# A computed binder notebook for a DUF4359 domain protein: mutations at a two-helix interface

One aspartate stands out at this site: it is the only acidic residue on the target's contact surface, and it sits at the end of a strand, just before a loop of tyrosine, valine and phenylalanine. Next to this polar corner lies a helix lined mostly with nonpolar side chains. A binder here has to serve both surfaces.

The target is a DUF4359 domain-containing protein from Bacillaceae. Every structure and every outcome below is computed, not measured, so whether any of these designs really binds is unknown.

Target sequence: MKKLMIIGALAIGLIISAQTNPSKGEFVTWAKDQLKSESKNKYVDFGIDLLGEKLISSVTTKQDYVFFSVYEVKALDKQIKVVGVFNHFIPISKK

Starting binder sequence: SALAFIRRKLEEIINRLRRKIRELEAEGSKEALEEAKILKFPLSLVEKLLEEVEEEEAAEEAAHN

This is the structural model for those sequences.
């Protein structure tokens, strides 16, 4: 029983999943933080803060699957894929 | 109402799913067509949930006067 409770739980769960599908802007912020964590220079950090958003965004494509997204970053013969789901980013490998 | 909010969110999700399926089918690669087929399952589920929510919304309206 209760069909209404199951319907409600499924509907709420799917709505939350769709609403926590990160945006491309959130991905760019996450990616900048990843680059800054590898940086050893305050001038590089400042450059990342200043220009990183546009650079990362220009080489990143987002495939939106409604409940999650896949971000593909293509730069200089490298391809990196990251899954965005529940406000999290999980790197996956593809060559 | 809470039902109206849920209905609107489910409608948004349906529209997004339909748009993505159309994009994938237009792309036409084997991978894209398989992805479109997979997305049709959650689309059907959300469409069914929307029907149930609309039935409850109608029942609530009738009970309100």
């Amino acid at each position: 029983m209760k069909k209404l409770m199951i319907i409600g739980a499924l509907a709420i769960g799917l709505i939350i999943s769709a609403q926590t599908n990160p945006s491309k802007g959130e991905f760019v912020t996450w990616a900048k933080d990843q680059l800054k964590s590898e940086s050893k220079n305050k001038y590089v950090d400042f450059g990342i803060d200043l220009l990183g958003e546009k650079l990362i965004s220009s080489v990143t494509t987002k495939q939106d699957y409604v409940f999650f997204s896949v971000y593909e970053v293509k730069a200089l013969d490298k391809q990196i894929k990251v899954v965005g789901v529940f406000n999290h980013f999980i790197p996956i490998s593809k060559k | 109402s809470a039902l109206a909010f849920i209905r609107r969110k489910l409608e948004e999700i349906i529209n997004r799913l339909r748009r993505k399926i159309r994009e994938l089918e237009a792309e036409g690669s084997k991978e894209a067509l398989e992805e479109a087929k997979i997305l049709k399952f959650p689309l059907s589920l959300v469409e069914k949930l929307l029907e149930e929510v609309e039935e409850e919304e109608a029942a609530e309206e009738a009970a309100h006067n």

The binder is a 65-residue minibinder that meets the target with two helices. In the starting model, its first helix places Ile13 against the target's Ile15, Ala18 and Phe67, while Arg16 forms a salt bridge with the target's Asp64. Its second helix places Leu49 on the target's Ile7, Leu10 and Ala11, and Glu52 pairs with the target's Lys3. This design is the first baseline. A variant predicted to bind better replaces it; otherwise the baseline stays.

## Trial 1: Val46Ile and Glu52Arg

Both mutations sit on the binder's second helix. According to the prediction, the Val46Ile and Glu52Arg variant binds the target worse than the baseline, which stays. Val46 only grazes the target's Leu14, whereas Ile46 rests on Leu14 and Phe67. Glu52 has a salt bridge with the target's Lys3 and contacts Ile7; Arg52 keeps only the Ile7 contact. Losing that charge pairing may outweigh the added nonpolar contact, though the two mutations are not separated.

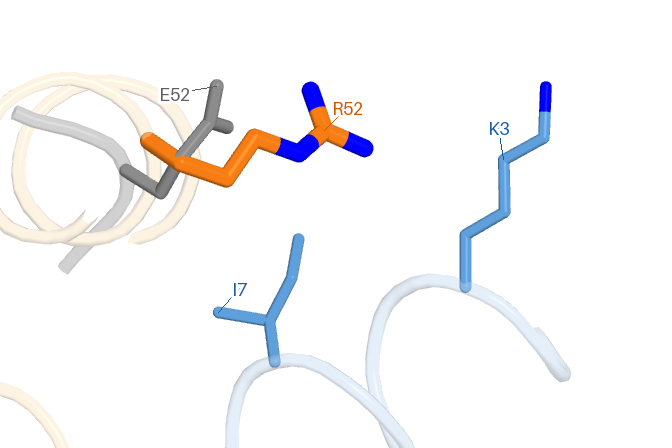
Close-up of Glu52Arg, with the old side chain in gray, the new one in orange, and the target's Lys3 and Ile7 in blue. These views use one predicted model apiece and draw its polar contacts as dashes; the text counts only contacts that most of the models share.

## Trial 2: Lys9Val, Leu17Tyr, Glu35Asp and Glu52Asp

In the presence of Lys9Val, Leu17Tyr, Glu35Asp and Glu52Asp, binding to the target appears greatly diminished in the model, and the baseline stays. In that baseline, the binder's Lys9 lies along the target's Ile15, Leu17 covers Val66 and Phe67, Glu35 hydrogen-bonds to Tyr65, and Glu52 pairs with Lys3. The variant yields no trustworthy arrangement, so its new contacts cannot be read. Tyrosine is bulkier than leucine and adds a polar hydroxyl beside nonpolar side chains, which may contribute; the share of each mutation is unknown.

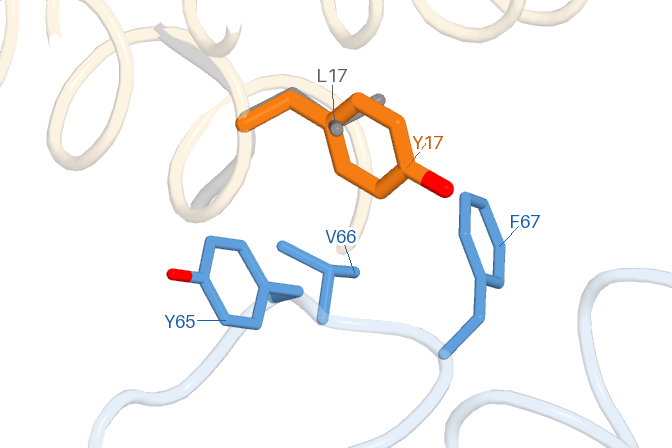
Close-up of Leu17Tyr, the variant laid onto the earlier design's pose, with the target's Tyr65, Val66 and Phe67.

## Trial 3: Lys9Arg, Arg16Lys, Lys20Val and Leu39Phe

One would expect the variant with Lys9Arg, Arg16Lys, Lys20Val and Leu39Phe, compared with the baseline, to bind the target far more weakly. The baseline stays. There, the binder's Arg16 pairs with the target's Asp64, hydrogen-bonds to the backbone of Val66 and lies against that residue. Lys20 hydrogen-bonds to Gln63 and touches Asp64 and Tyr65; Leu39 has no steady contact. The model cannot place the variant with confidence. Lysine keeps arginine's charge but has fewer hydrogen-bonding groups, a possible cost at position 16 that this group of four cannot isolate.

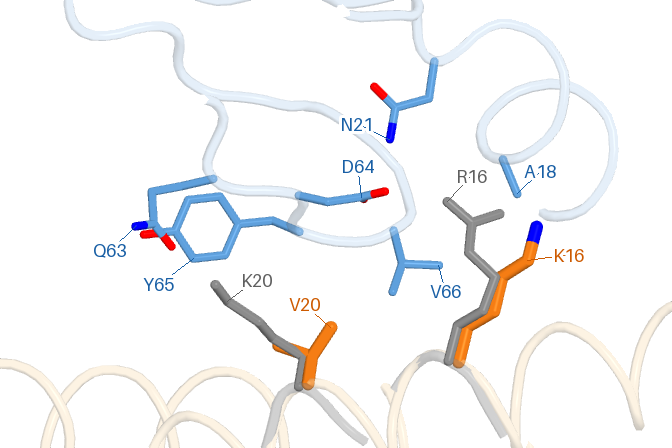
Close-up of Arg16Lys and Lys20Val, with the target's Ala18, Asn21, Gln63, Asp64, Tyr65 and Val66.

## Trial 4: Ile6Leu, Ile13Val, Leu39His and Leu49Ile

The combination of Ile6Leu, Ile13Val, Leu39His and Leu49Ile within the binding region of the binder strongly disfavors binding to the target, by prediction. The baseline stays. Its Ile13, on the first helix, fills space among the target's Ile15, Ala18 and Phe67, and its Leu49, on the second, covers Ile7, Leu10 and Ala11. Ile6 makes only slight contact. No dependable pose emerges for the variant. Valine is smaller than isoleucine and may fill the position 13 site less well, but the other three mutations could matter as much.

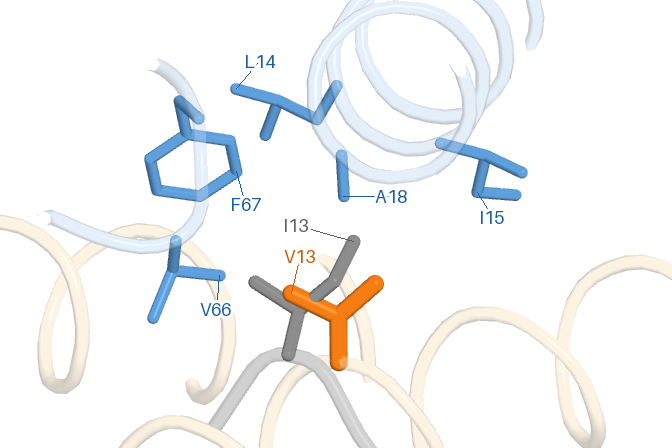
Close-up of Ile13Val, with the target's Leu14, Ile15, Ala18, Val66 and Phe67.

## Trial 5: Pro42Asn and Leu49Thr

According to the prediction, the Pro42Asn and Leu49Thr variant binds the target better than the baseline, and it becomes the new baseline. On the binder's second helix, Pro42 hardly meets the target's Phe67; Asn42 rests on Phe67 and hydrogen-bonds to the backbone of Tyr65. Thr49 gives up Leu49's contact with Ile7, keeps Leu10 and Ala11, and adds Leu14. Nearby, the binder's Ile38 and Leu39 now touch Tyr65, and Lys20 pairs with Asp64, while Arg16 loses its hydrogen bond to Val66. The polar asparagine side chain plausibly helps by bonding to the loop, but the gain belongs to the pair.

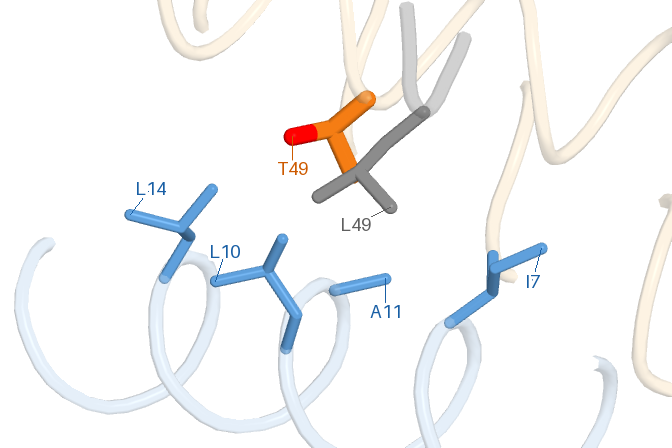
Close-up of Leu49Thr, with the target's Ile7, Leu10, Ala11 and Leu14.

## Trial 6: Lys9Phe, Leu39Met and Asn42Val

In the presence of Lys9Phe, Leu39Met and Asn42Val, binding to the target appears greatly diminished in the model. The baseline stays. Before the change, the binder's Lys9 touches the target's Ile15, Leu39 touches Tyr65, and Asn42 bonds to the backbone of Tyr65 while resting on Phe67. The variant's own contacts remain unresolved. A valine side chain cannot form asparagine's hydrogen bond, which may explain part of the loss.

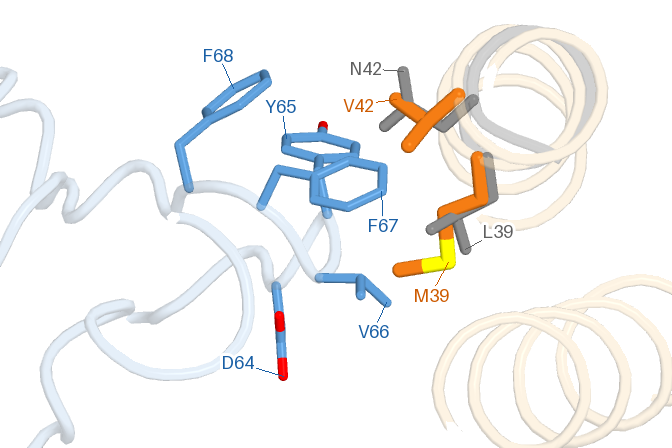
Close-up of Asn42Val and Leu39Met, the variant laid onto the earlier design's pose, with the target's Asp64, Tyr65, Val66, Phe67 and Phe68.

## Trial 7: Leu3Ile, Ile13Arg, Ile38Val and Val46Glu

One would expect the variant with Leu3Ile, Ile13Arg, Ile38Val and Val46Glu, compared with the baseline, to bind the target far more weakly. The baseline stays. In it, the binder's Ile13 sits against the target's Ile15, Ala18 and Phe67, Val46 also meets Phe67, and Ile38 covers Tyr65. Leu3 is marginal. The variant has no reliable modelled pose. Arg13 and Glu46 each bring a charge to a largely nonpolar area, a likely burden, although their effects cannot be told apart.

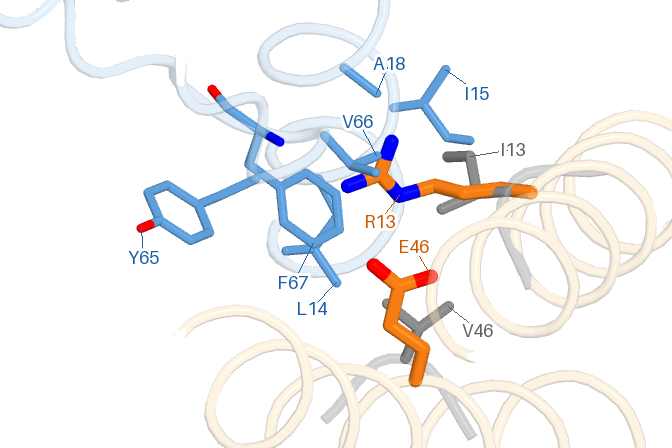
Close-up of Ile13Arg and Val46Glu, the variant laid onto the earlier design's pose, with the target's Leu14, Ile15, Ala18, Tyr65, Val66 and Phe67.

## Trial 8: Ile13Val, Ile38Leu and Thr49Ile

The combination of Ile13Val, Ile38Leu and Thr49Ile within the binding region of the binder strongly disfavors binding to the target, by prediction. The baseline stays. Its Ile13 contacts the target's Ile15, Ala18 and Phe67; Ile38 contacts Tyr65; Thr49 contacts Leu10, Ala11 and Leu14. The variant's placement is too uncertain to compare these contacts. As in trial 4, the smaller valine may leave position 13 underfilled, but again it does not come alone.

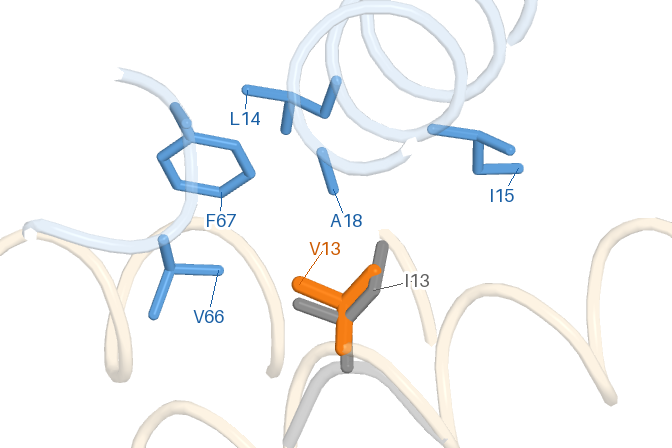
Close-up of Ile13Val, with the target's Leu14, Ile15, Ala18, Val66 and Phe67.

## Trial 9: Ile6Phe, Leu45Ala and Glu56Phe

According to the prediction, the Ile6Phe, Leu45Ala and Glu56Phe variant binds the target worse than the baseline, which stays. Phe6 settles on the target's Ala11 and Ile12, and Phe56 spreads from Leu4 to Lys3 and Ile7. Against these gains, Ala45 loses Leu45's contact with Leu14, and the binder's Leu10 loses Ile15. Alanine's small side chain probably leaves Leu14 less covered; extra aromatic contact elsewhere does not make up the difference in the model.

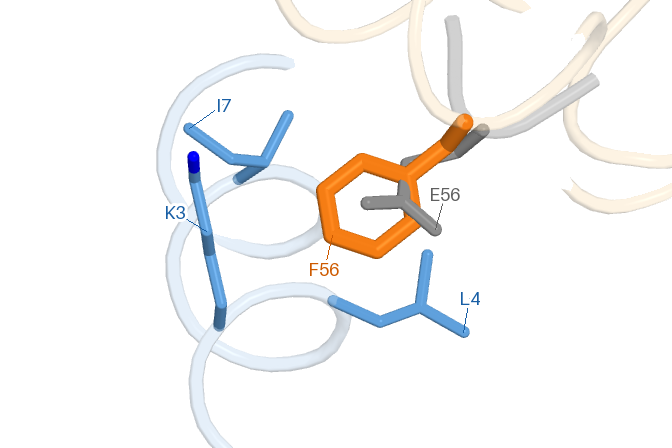
Close-up of Glu56Phe, with the target's Lys3, Leu4 and Ile7.

## Trial 10: Glu35Arg and Glu52Ala

In the presence of Glu35Arg and Glu52Ala, binding to the target appears essentially unaffected in the model, so the baseline stays. Arg35 still lies against the target's Gln63 and Tyr65 and adds a hydrogen bond to Gln63. Glu52 in this baseline touches only Ile7, and Ala52 does the same. The largely preserved contacts agree with the even result, though opposing effects could cancel.

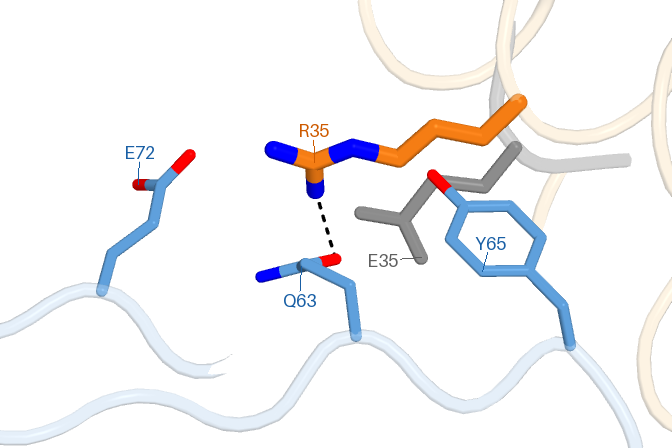
Close-up of Glu35Arg, with the target's Gln63, Tyr65 and Glu72.

## Trial 11: Leu10Ile, Leu39Ile and Val53Phe

One would expect the variant with Leu10Ile, Leu39Ile and Val53Phe, compared with the baseline, to bind the target far more weakly. The baseline stays. Yet Ile10 touches the target's Ala11 as well as Ile15, Ile39 keeps Tyr65, and Phe53 gains Leu4, Ile7 and Gly8. Elsewhere, the binder's Lys20 loses its salt bridge with Asp64, while Glu31 and Glu35 gain hydrogen bonds to Gln63. The contacts do not account for so large a drop.

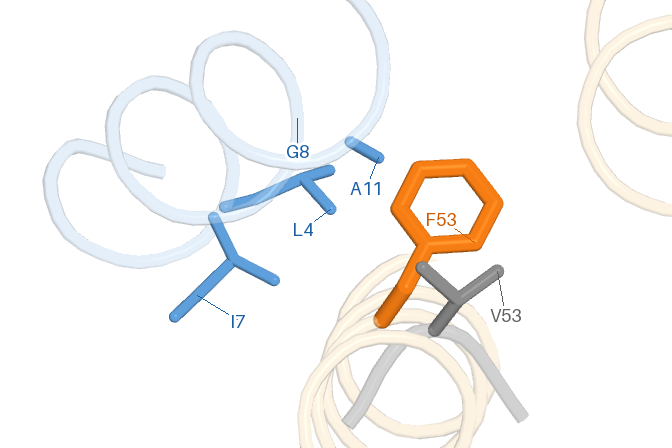
Close-up of Val53Phe, with the target's Leu4, Ile7, Gly8 and Ala11.

## Trial 12: Glu35Arg and Thr49Leu

The pairing of Glu35Arg and Thr49Leu within the binding region of the binder disfavors binding to the target, by prediction. The baseline stays. Arg35 keeps the target's Gln63 and Tyr65 and gains a salt bridge with Glu72. Leu49 regains Ile7 but loses Leu14. Since Glu35Arg is also present in the even result of trial 10, Leu49 is the likelier burden, perhaps because its larger side chain fits less well. The different partner mutation there keeps this tentative.

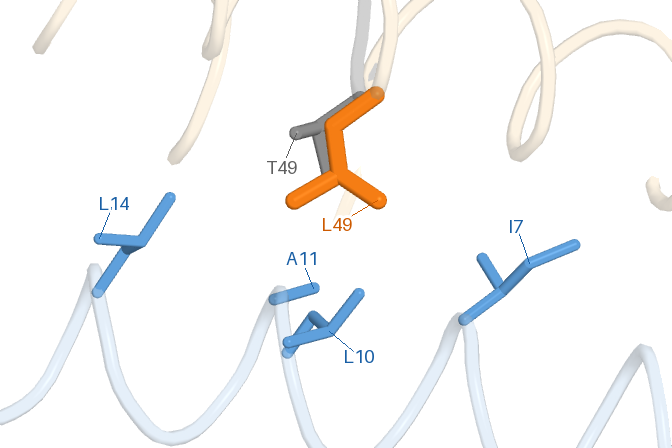
Close-up of Thr49Leu, with the target's Ile7, Leu10, Ala11 and Leu14.

## Trial 13: Glu12Gly, Lys20Ile and Leu39Asn

According to the prediction, the Glu12Gly, Lys20Ile and Leu39Asn variant binds the target better than the baseline and replaces it. Position 12 makes no steady contact before or after. Ile20 still touches the target's Asp64 but gives up Lys20's salt bridge. Asn39 keeps Leu39's contact with Tyr65 and adds a hydrogen bond to the backbone of Asp64. That new polar contact may help offset the lost charge pairing, but no single mutation can claim the gain.

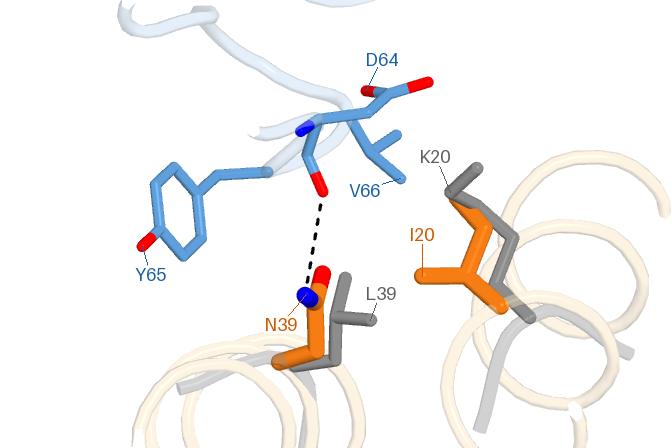
Close-up of Leu39Asn and Lys20Ile, with the target's Asp64, Tyr65 and Val66.

## Trial 14: Ile6Leu and Asn39Arg

In the presence of Ile6Leu and Asn39Arg, binding to the target appears greatly diminished in the model, and the baseline stays. There, the binder's Ile6 touches the target's Ile15, while Asn39 bonds to the backbone of Asp64 and rests on Tyr65. The variant cannot be positioned with confidence. Arginine is much larger than asparagine and may not fit the same space, but Ile6Leu remains a possible cause too.

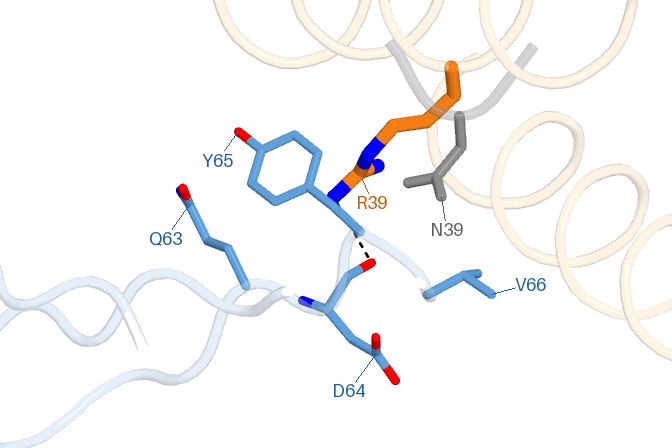
Close-up of Asn39Arg, with the target's Gln63, Asp64, Tyr65 and Val66.

## Trial 15: Arg16His, Asn39Gln and Glu52Gln

One would expect the variant with Arg16His, Asn39Gln and Glu52Gln, compared with the baseline, to bind the target far more weakly. The baseline stays. Gln39 retains both the hydrogen bond to Asp64's backbone and the contact with Tyr65, and Gln52 gains a hydrogen bond to Lys3. His16, however, loses Arg16's salt bridge with Asp64 and has only faint contact with Asp64 and Val66. Histidine is shorter and less reliably charged than arginine, which makes position 16 a plausible source of the loss.

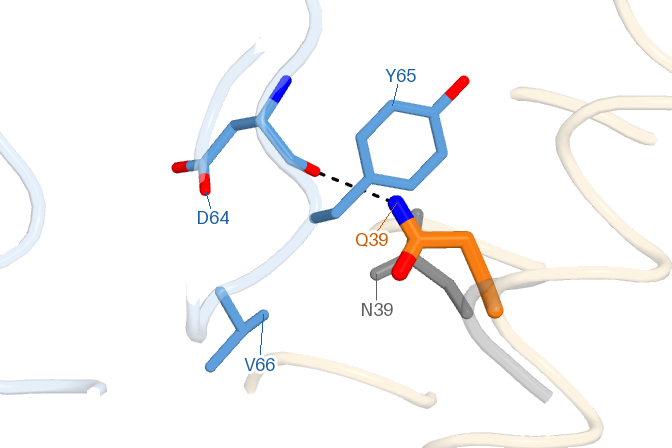
Close-up of Asn39Gln, with the target's Asp64, Tyr65 and Val66.

## Trial 16: Ala2Pro, Leu10Met, Glu52Arg and Glu57Gln

The combination of Ala2Pro, Leu10Met, Glu52Arg and Glu57Gln within the binding region of the binder favors binding to the target, by prediction, and becomes the baseline. Met10 touches the target's Ala11 as well as Ile15. Arg52 keeps the Ile7 contact; unlike in trial 1, there is no Lys3 salt bridge to lose. Pro2 makes no steady contact, and Gln57 only skims Leu4. Methionine's long, flexible, nonpolar side chain may suit the target's helix, but the four mutations share the credit.

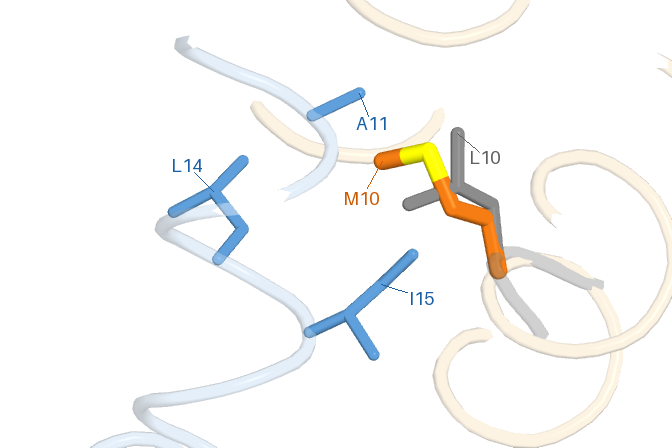
Close-up of Leu10Met, with the target's Ala11, Leu14 and Ile15.

## The final design

The trials end here, and the baseline from trial 16 is the best design overall. It is predicted to bind far better than the starting design, through a confidently modelled interface.

Final binder sequence: SPLAFIRRKMEGIINRLRRIIRELEAEGSKEALEEAKINKFNLSLVEKTLERVEEEQAAEEAAHN

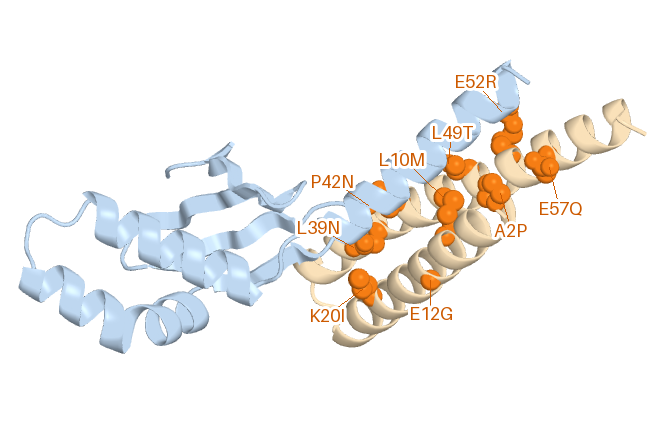
The whole final complex, with the target in pale blue, the binder in pale orange, and the side chains that differ from the start shown as orange spheres.

## What this target wants from a binder

The predictions favor a nonpolar first helix with one firm charge. Ile13 belongs against the target's Ile15, Ala18 and Phe67: both valine and arginine appear there only in much weaker variants. Arg16 should stay, since the lysine and histidine variants both fare far worse, and its partner is Asp64. Position 10 accepts methionine in the final design. Position 20 is less settled: isoleucine appears in an improved variant, valine in a much weaker one.

On the second helix, the predictions favor small polar side chains facing the target's loop. Asn42 reaches the backbone of Tyr65, and Asn39 reaches that of Asp64. At position 39, a hydrogen bond alone is not enough to ensure success, as the glutamine variant shows. Farther along, Thr49 is favored over leucine or isoleucine beside Leu10, Ala11 and Leu14, and Leu45 is worth keeping over Leu14. Position 52 depends on context: arginine accompanies both a loss and a gain.

What to avoid, on this evidence, is charge at positions 13 and 46, trimming at position 13, and added bulk at position 49. More contacts do not guarantee a better prediction, as trial 11 shows. Nearly all these lessons come from mutations made together, so each is a strong candidate for testing alone, not a settled rule.